An arginine, long and positively charged, stands at the start of a helix in our target, a caspase recruitment domain-containing protein from Plectus sambesii. The surrounding helices and loops offer a mix of charged, polar and hydrophobic side chains.

Target sequence: MDKQKQKAIEHHNVALINNIDPQAVVDNMFVSLLSLVEKEFIKKSNSTRRDTNCELIFILFRKREELEPFERFVEALKKTDASHKILAKAILKTYKQDKGTTGFETVSRTSLTGAEETNYGLQM

Starting nanobody: QLQLVESGGGLVQAGGSMRLSCAASGSISGYTVGWHRQAPGKQRELVAAILQSLTDYDDSVKGRFTISRDNTKNTVYLQMNSLKVEDTAVYYCARSNKRNRYDYYWGQGTQVTVSS

Structure prediction before any mutation:
């Protein structure tokens, strides 16, 4: 998954892991995005809902961009119910804002991911 | 069983404002709460929803309606501005059910009538 798309999802990570029904989202997902093994892992998980949602997000982040994992995740959330649709729209809004902000902040040299990873020691 | 009680409905002139309240008998924290409306002869439709600080609106009300919540009072509000005749409906409050996403808890509704 593209890094800017990952950042948009990570911005909402707490809301996603606490509020997604992972089995319902997978059931609404484009059929070829997840392998049968990945679908079985999510559907038969003995882990908590929260841990299962962390695994789902991790699987999606490892998908190749050509499979459109961000777009397919957003569409699966929208299809699931009103609660999931709110989360989908929040992620998409953050991505559109960060994309516009990234274009503006390219001149400011402040990277949210870079600053966080470098423990704010790199003043950009 | 969770109970939801809507209040604040009534008669208002077009262009006017009204605030609806939904008082819950239990926690609304961590749940989606929505306002739905049903006009005569139409299907019930979602108007606005809130989950924590995240909100969503139907396009027909965007910019005119604002959903908000007070978790300490277990209450959700719908501020309705620039009201139109087509906003006339029974307004229902609903809270999500984490065990079954199809089985929402519903209030009894409050009538909103917008006169021209």
């Amino acid at each position: 998954m593209d890094k800017q798309k990952q950042k948009a999802i990570e911005h909402h990570n707490v809301a996603l892991i606490n509020n997604i029904d992972p089995q319902a989202v997978v059931d609404n997902m484009f059929v070829s995005l997840l392998s049968l093994v990945e679908k079985e892992f999510i559907k038969k998980s003995n882990s908590t809902r929260r841990d299962t949602n962390c695994e789902l997000i991790f699987i999606l982040f490892r998908k190749r961009e050509e499979l459109e994992p961000f777009e397919r995740f957003v569409e699966a959330l929208k299809k699931t119910d009103a609660s999931h649709k709110i989360l989908a729209k929040a992620i998409l809004k953050t991505y559109k804002q960060d994309k516009g902000t990234t274009g503006f902040e390219t001149v400011s040299r402040t990277s949210l991911t870079g600053a966080e990873e470098t423990n704010y020691g790199l003043q950009m | 069983q969770l109970q939801l009680v809507e209040s604040g409905g009534g008669l208002v002139q077009a262009g006017g404002s009204m605030r609806l309240s939904c008082a819950a008998s239990g926690s609304i924290s961590g749940y989606t709460v929505g306002w739905h409306r049903q006009a005569p002869g139409k299907q019930r439709e979602l108007v606005a929803a809130i989950l924590q600080s995240l909100t969503d609106y139907d396009d027909s009300v965007k910019g005119r309606f604002t959903i908000s919540r007070d978790n300490t009072k277990n209450t959700v509000y719908l501020q309705m501005n620039s009201l139109k005749v087509e906003d006339t409906a029974v307004y229902y409050c609903a809270r999500s059910n984490k065990r079954n996403r199809y089985d929402y808890y519903w209030g009894q509704g409050t009538q909103v009538t917008v006169s021209s």

All structures here, and every verdict on whether binding rises, falls or holds, come from computation rather than measurement. Residues are numbered sequentially along each chain, not by an antibody scheme.

Initially, the binder's CDR2 loop gathers A49, L51 and L54 around target I86, while its D56 forms a salt bridge with target K89. Each step makes replacements in the working design, the best so far, and is compared with it.

What does Q52W, a large aromatic replacement in CDR2, do to the starting design?

Prediction: The variant is far less likely to bind, by the model. Glutamine only grazes target A15 and N19, and with tryptophan the binder cannot be placed reliably. The ring may not fit this arrangement of the loop, and Q52 stays.

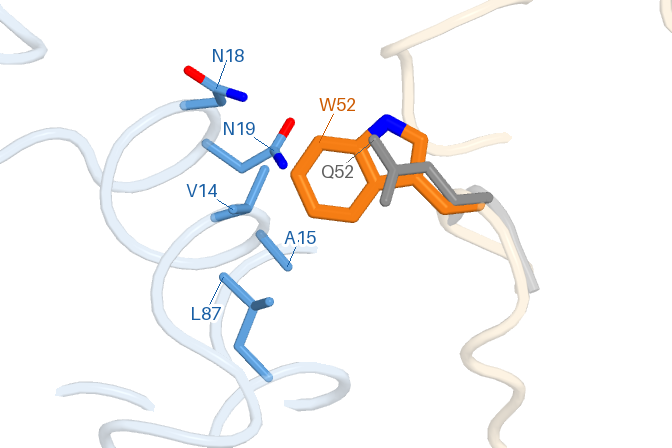
Q52W laid onto the earlier pose, with the old side chain gray, the new one orange and target residues, including A15 and N19, blue. In every panel, a dashed line is a polar contact in that particular model; some don't hold up in repeat predictions, and the text doesn't count them.

How do S53N and T55V, both in CDR2, fare together?

Prediction: Predicted binding is essentially unchanged. Neither serine nor asparagine at binder position 53 holds a steady contact, and valine gives up only threonine's faint touch on target I86. Little seems to be at stake, and neither replacement is kept.

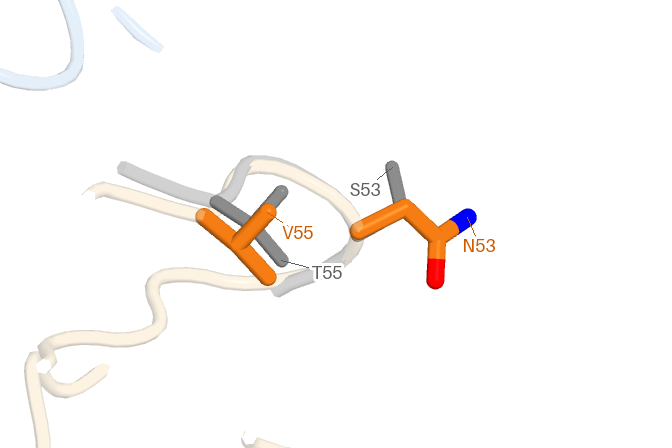
S53N and T55V, with no target residue close enough to be drawn.

What follows when Y102T trades a CDR3 ring for a small polar side chain?

Prediction: Predicted affinity decreases. The tyrosine has no lasting contact with the target, yet without it the binder's placement becomes uncertain. The contacts do not explain this, and the working design keeps Y102.

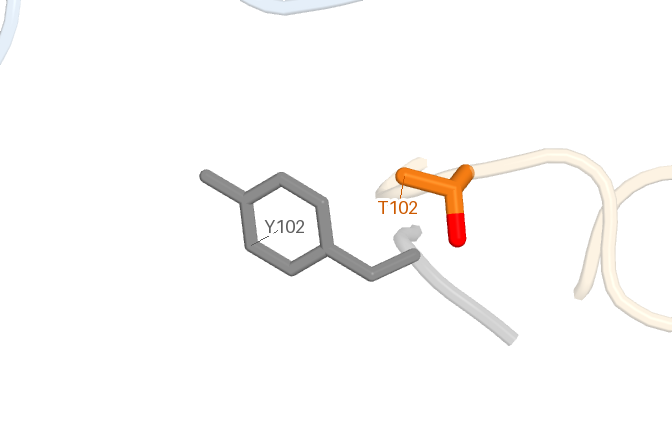
Y102T laid onto the earlier pose, with no target residue within drawing range.

Suppose L54F in CDR2 is paired with R101K in CDR3: how does binding respond?

Prediction: This design is predicted to bind more tightly, and its pose shifts. Leucine lay against target I86 and A90; the broader phenylalanine also reaches K89 and K93, whose long carbon chains can rest against a ring. Binder R101 lay against target A24 and T80, whereas lysine settles among target P22, R49 and T52. It hydrogen-bonds to the backbone of target I42 and S45, a natural role for an ammonium group, and its own backbone bonds to target R49.

In CDR1, G30 and T32 gain backbone hydrogen bonds to target N19, and Y31 meets target N18. Binder T32 loses its hydrogen bond to target S83, and binder L51 leaves target N19 and L87. This step cannot divide the credit, and both replacements enter the working design.

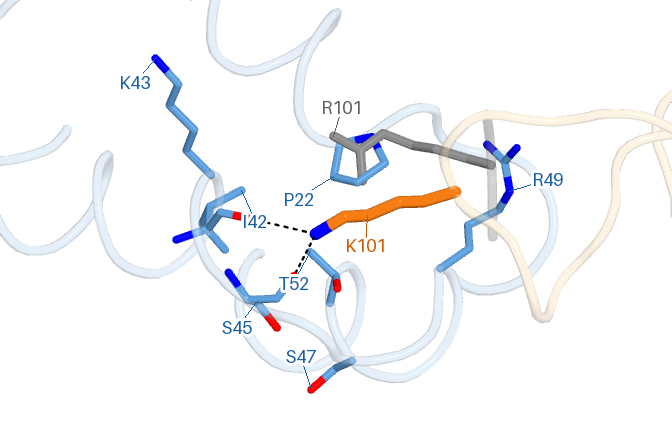
R101K, with the old binder laid onto the new pose, among target P22, I42, S45, R49 and T52.

What is the effect of T32Y in CDR1 with I50L in CDR2?

Prediction: Predicted binding is sharply reduced. Binder T32 fits against target N19 and S83, while I50 merely brushes target I86; the variant finds no dependable pose. Tyrosine may crowd the threonine's space, though I50L could contribute. Both are dropped.

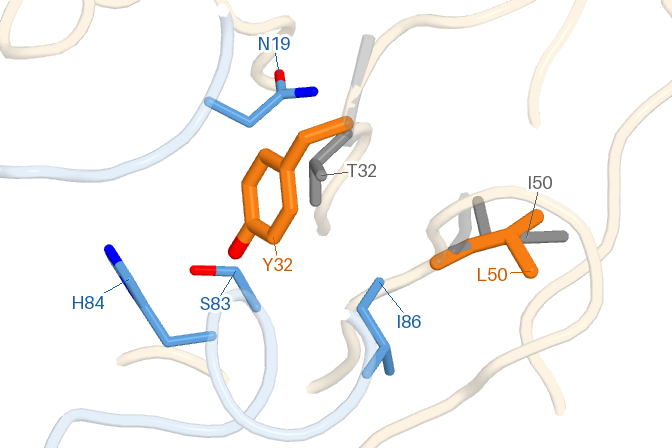
T32Y and I50L laid onto the earlier pose beside target N19, S83 and I86.

And if CDR1 takes T32S while CDR2 takes F54N?

Prediction: The pair is expected to reduce affinity. Serine preserves the contacts with target N19 but loses S83. Asparagine, small and polar, only skims target I86 where phenylalanine covered a stretch of helix. Binder T55 also loses its backbone bond to target K89, and binder K98 its contact with target N18. Lost packing is a plausible cause, and neither replacement stays.

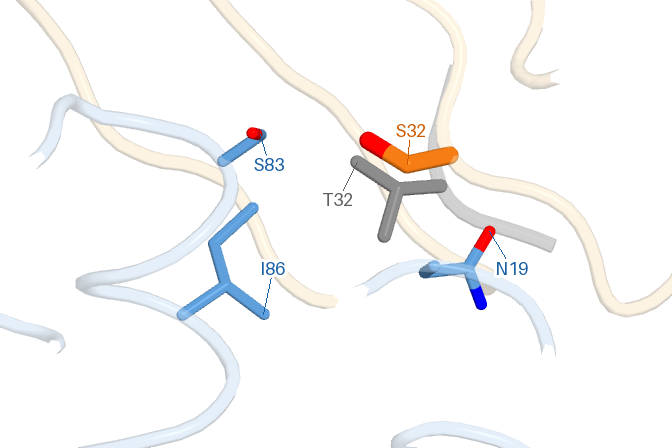
T32S beside target N19, S83 and I86.

What happens when K101P puts a proline into CDR3?

Prediction: The variant is predicted to bind much more weakly. Proline still meets target P22 and R49, but loses T52 and cannot donate lysine's hydrogen bonds to the backbone of I42 and S45. Those losses, perhaps with a stiffened loop, probably explain the drop. K101 remains.

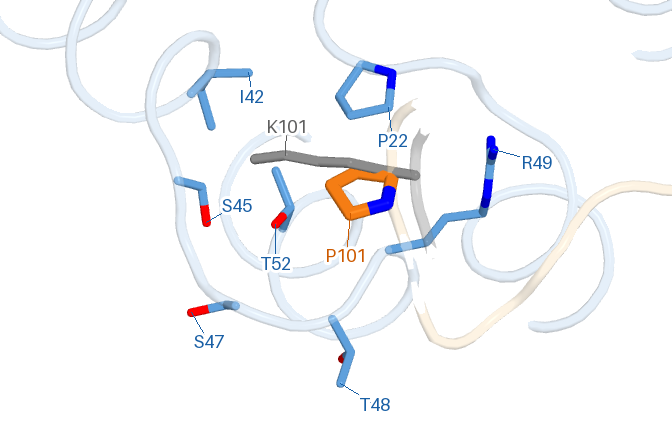
K101P among target P22, I42, S45, R49 and T52.

How does L51I in CDR2 combine with Y102T in CDR3?

Prediction: By the model, this variant is less likely to bind. Isoleucine adds target A15 and L87 to leucine's contact with I86, but binder F54 loses its hold on that same I86. Threonine, like tyrosine, makes only glancing contacts, and binder R99 gains a backbone bond to target R49. New contacts need not add up to a gain, and the pair is set aside.

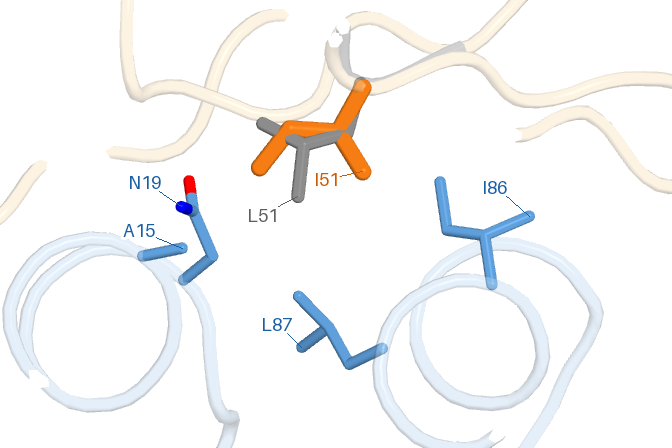
L51I near target A15, N19, I86 and L87.

What do Q52W and S53N do together in the present CDR2?

Prediction: Predicted affinity increases. Glutamine has no steady partner in this pose, whereas tryptophan rests on target A15, a small hydrophobic surface suited to a flat ring. Binder position 53 stays out of contact. Tryptophan is the likelier contributor, though it is not isolated here. Its opposite result in the first step suggests that context matters, whether the shifted pose or the neighboring asparagine. Both replacements are carried forward.

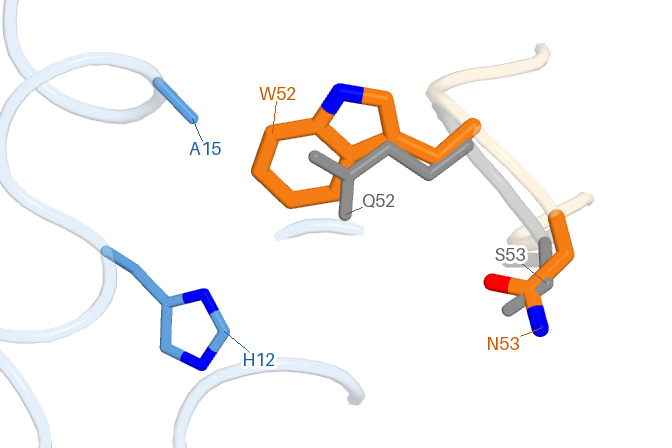
Q52W and S53N with target H12 and A15.

Where does D56N in CDR2, together with K101P in CDR3, lead?

Prediction: Predicted affinity falls steeply, and no trustworthy pose emerges. Binder D56 lies against target A82 and K85 and pairs with K89, a salt bridge that neutral asparagine cannot form. Proline again removes lysine's hydrogen-bonding group and could account for the result alone. Neither is adopted.

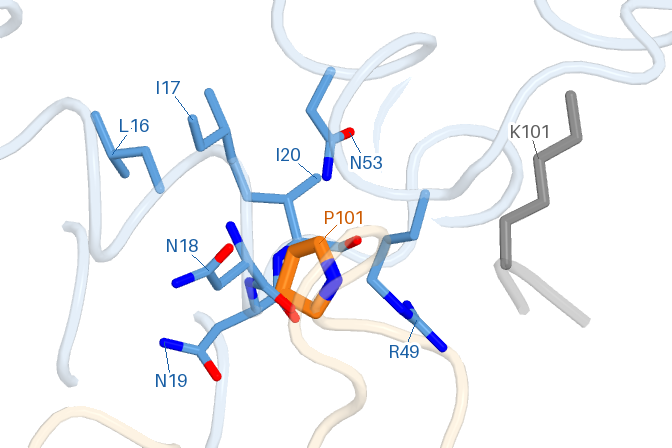
K101P laid onto the earlier pose, with target residues including N18, N19 and R49.

What does K101P do by itself in this working design?

Prediction: It is again expected to reduce affinity greatly. Proline stays against target P22 and R49, but lysine's hydrogen bonds to target I42, S45 and T52 vanish. The recent CDR2 replacements evidently do not compensate, so lysine is retained.

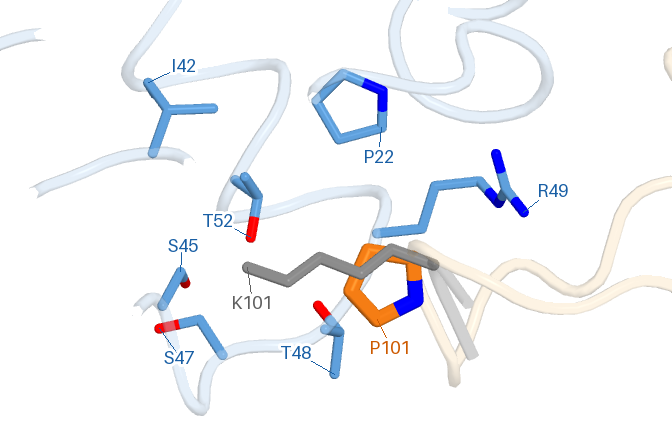
K101P with target P22, I42, S45, R49 and T52 around it.

How does the binder respond to F54L in CDR2 alongside K101P?

Prediction: It is much less likely to bind, by the model, and cannot be positioned with confidence. The pair removes both the ring beside target K89 and K93 and the lysine reaching target I42 and S45, probably weakening two separate patches at once. The working design stands.

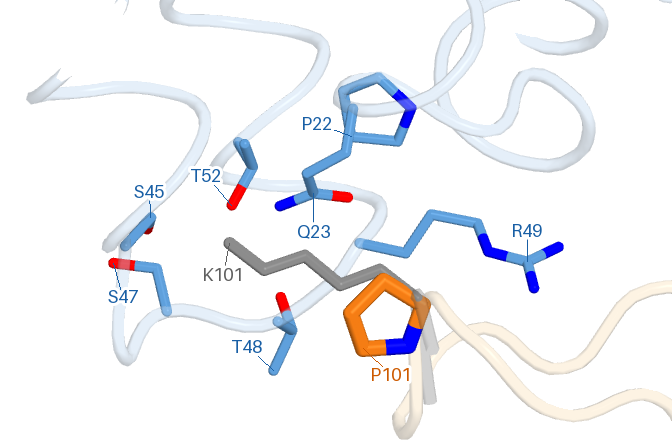
K101P near target P22, Q23, S45, R49 and T52.

What about F54L alone, which restores the starting leucine?

Prediction: Predicted binding is reduced. Leucine keeps target I86 and A90 but no longer reaches K89 and K93, and binder K101 loses its hydrogen bond to target T52. This step isolates position 54 and suggests that the ring's wider coverage matters in itself. F54 stays.

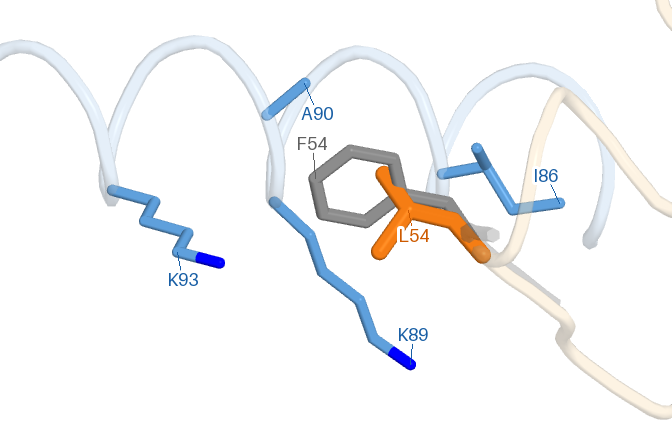
F54L against target I86, K89, A90 and K93.

What comes of Y57I, which puts a branched aliphatic side chain in CDR2?

Prediction: The variant is predicted to bind far more weakly. Tyrosine makes only slight contact with target A82, and isoleucine makes no steady one. Elsewhere, binder D56 gains a salt bridge to target K85, while binder K101 loses its bond to target T52. These shifts hardly explain so large a loss; the tyrosine may support the loop's shape, and it is kept.

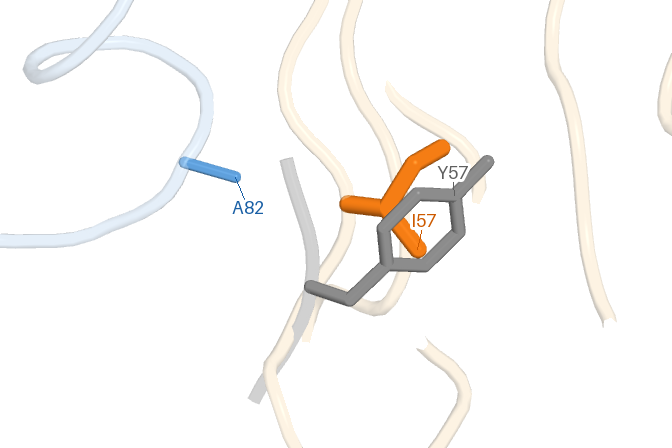
Y57I beside target A82.

What happens when R99E reverses a charge in CDR3?

Prediction: The replacement is expected to enhance affinity. Both side chains only brush target T48 and R49, and binder K101 loses its bond to target T52, so direct contacts do not explain the gain. Glutamate may simply suit the positive surroundings of target R49 and R50 better than another arginine does. E99 joins the working design.

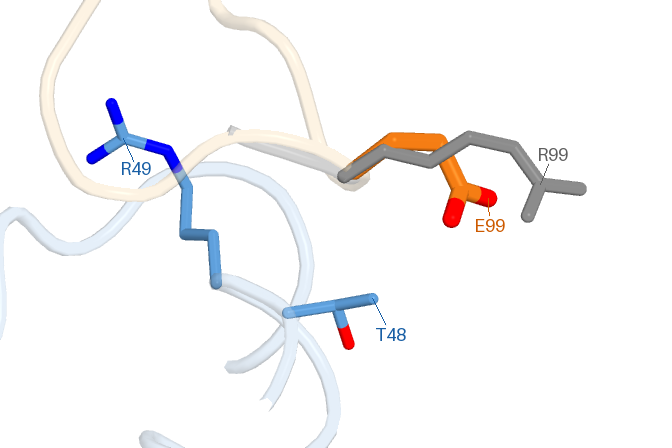
R99E near target T48 and R49.

How do D56N in CDR2 and D103K in CDR3 act together?

Prediction: Predicted affinity decreases greatly, and the binder has no reliable placement. Asparagine removes the charge that pairs with target K89, while lysine adds a positive charge where the binder's backbone bonds to target R49. Either could be unfavorable on these basic patches, and both are discarded.

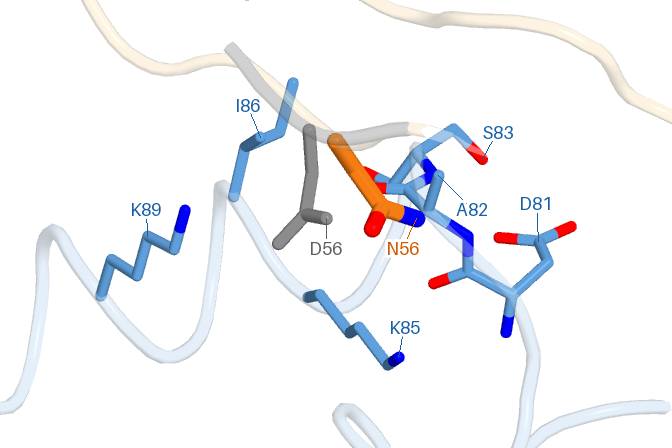
D56N laid onto the earlier pose near target A82, K85 and K89.

The best design overall carries Q52W, S53N, L54F, R99E and R101K, and is predicted to bind far more tightly than the start, with a confidently modelled interface.

Final sequence: QLQLVESGGGLVQAGGSMRLSCAASGSISGYTVGWHRQAPGKQRELVAAILWNFTDYDDSVKGRFTISRDNTKNTVYLQMNSLKVEDTAVYYCARSNKENKYDYYWGQGTQVTVSS

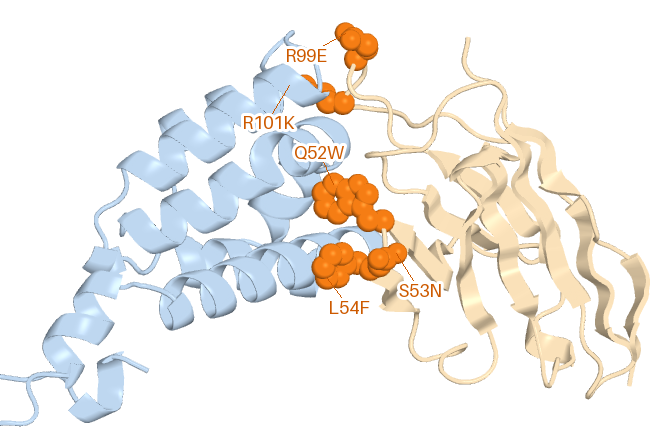
The whole final complex, with the target pale blue, the binder pale orange and side chains that differ from the start as orange spheres.

The predictions favor a binder that holds two patches of this target. In CDR2, phenylalanine at 54 covers the target helix from I86 to K93, supported by binder L51 and by an aspartate at 56 that pairs with target K89. In CDR3, lysine at 101 reaches the backbone of target I42 and S45, while the loop's own backbone bonds to target R49, and glutamate is preferred to arginine at 99. Between the patches, CDR1 bonds to target N19 with a compact threonine at 32. In this pose, binder W52, accompanied by N53, can cover target A15.

The predictions argue against proline at binder position 101, a smaller side chain at 54, and giving up the tyrosines at 57 and 102, however little they touch. Less certainly, since these were tried only in pairs, they also discourage bulk at 32 and removing the acidic side chains at 56 and 103.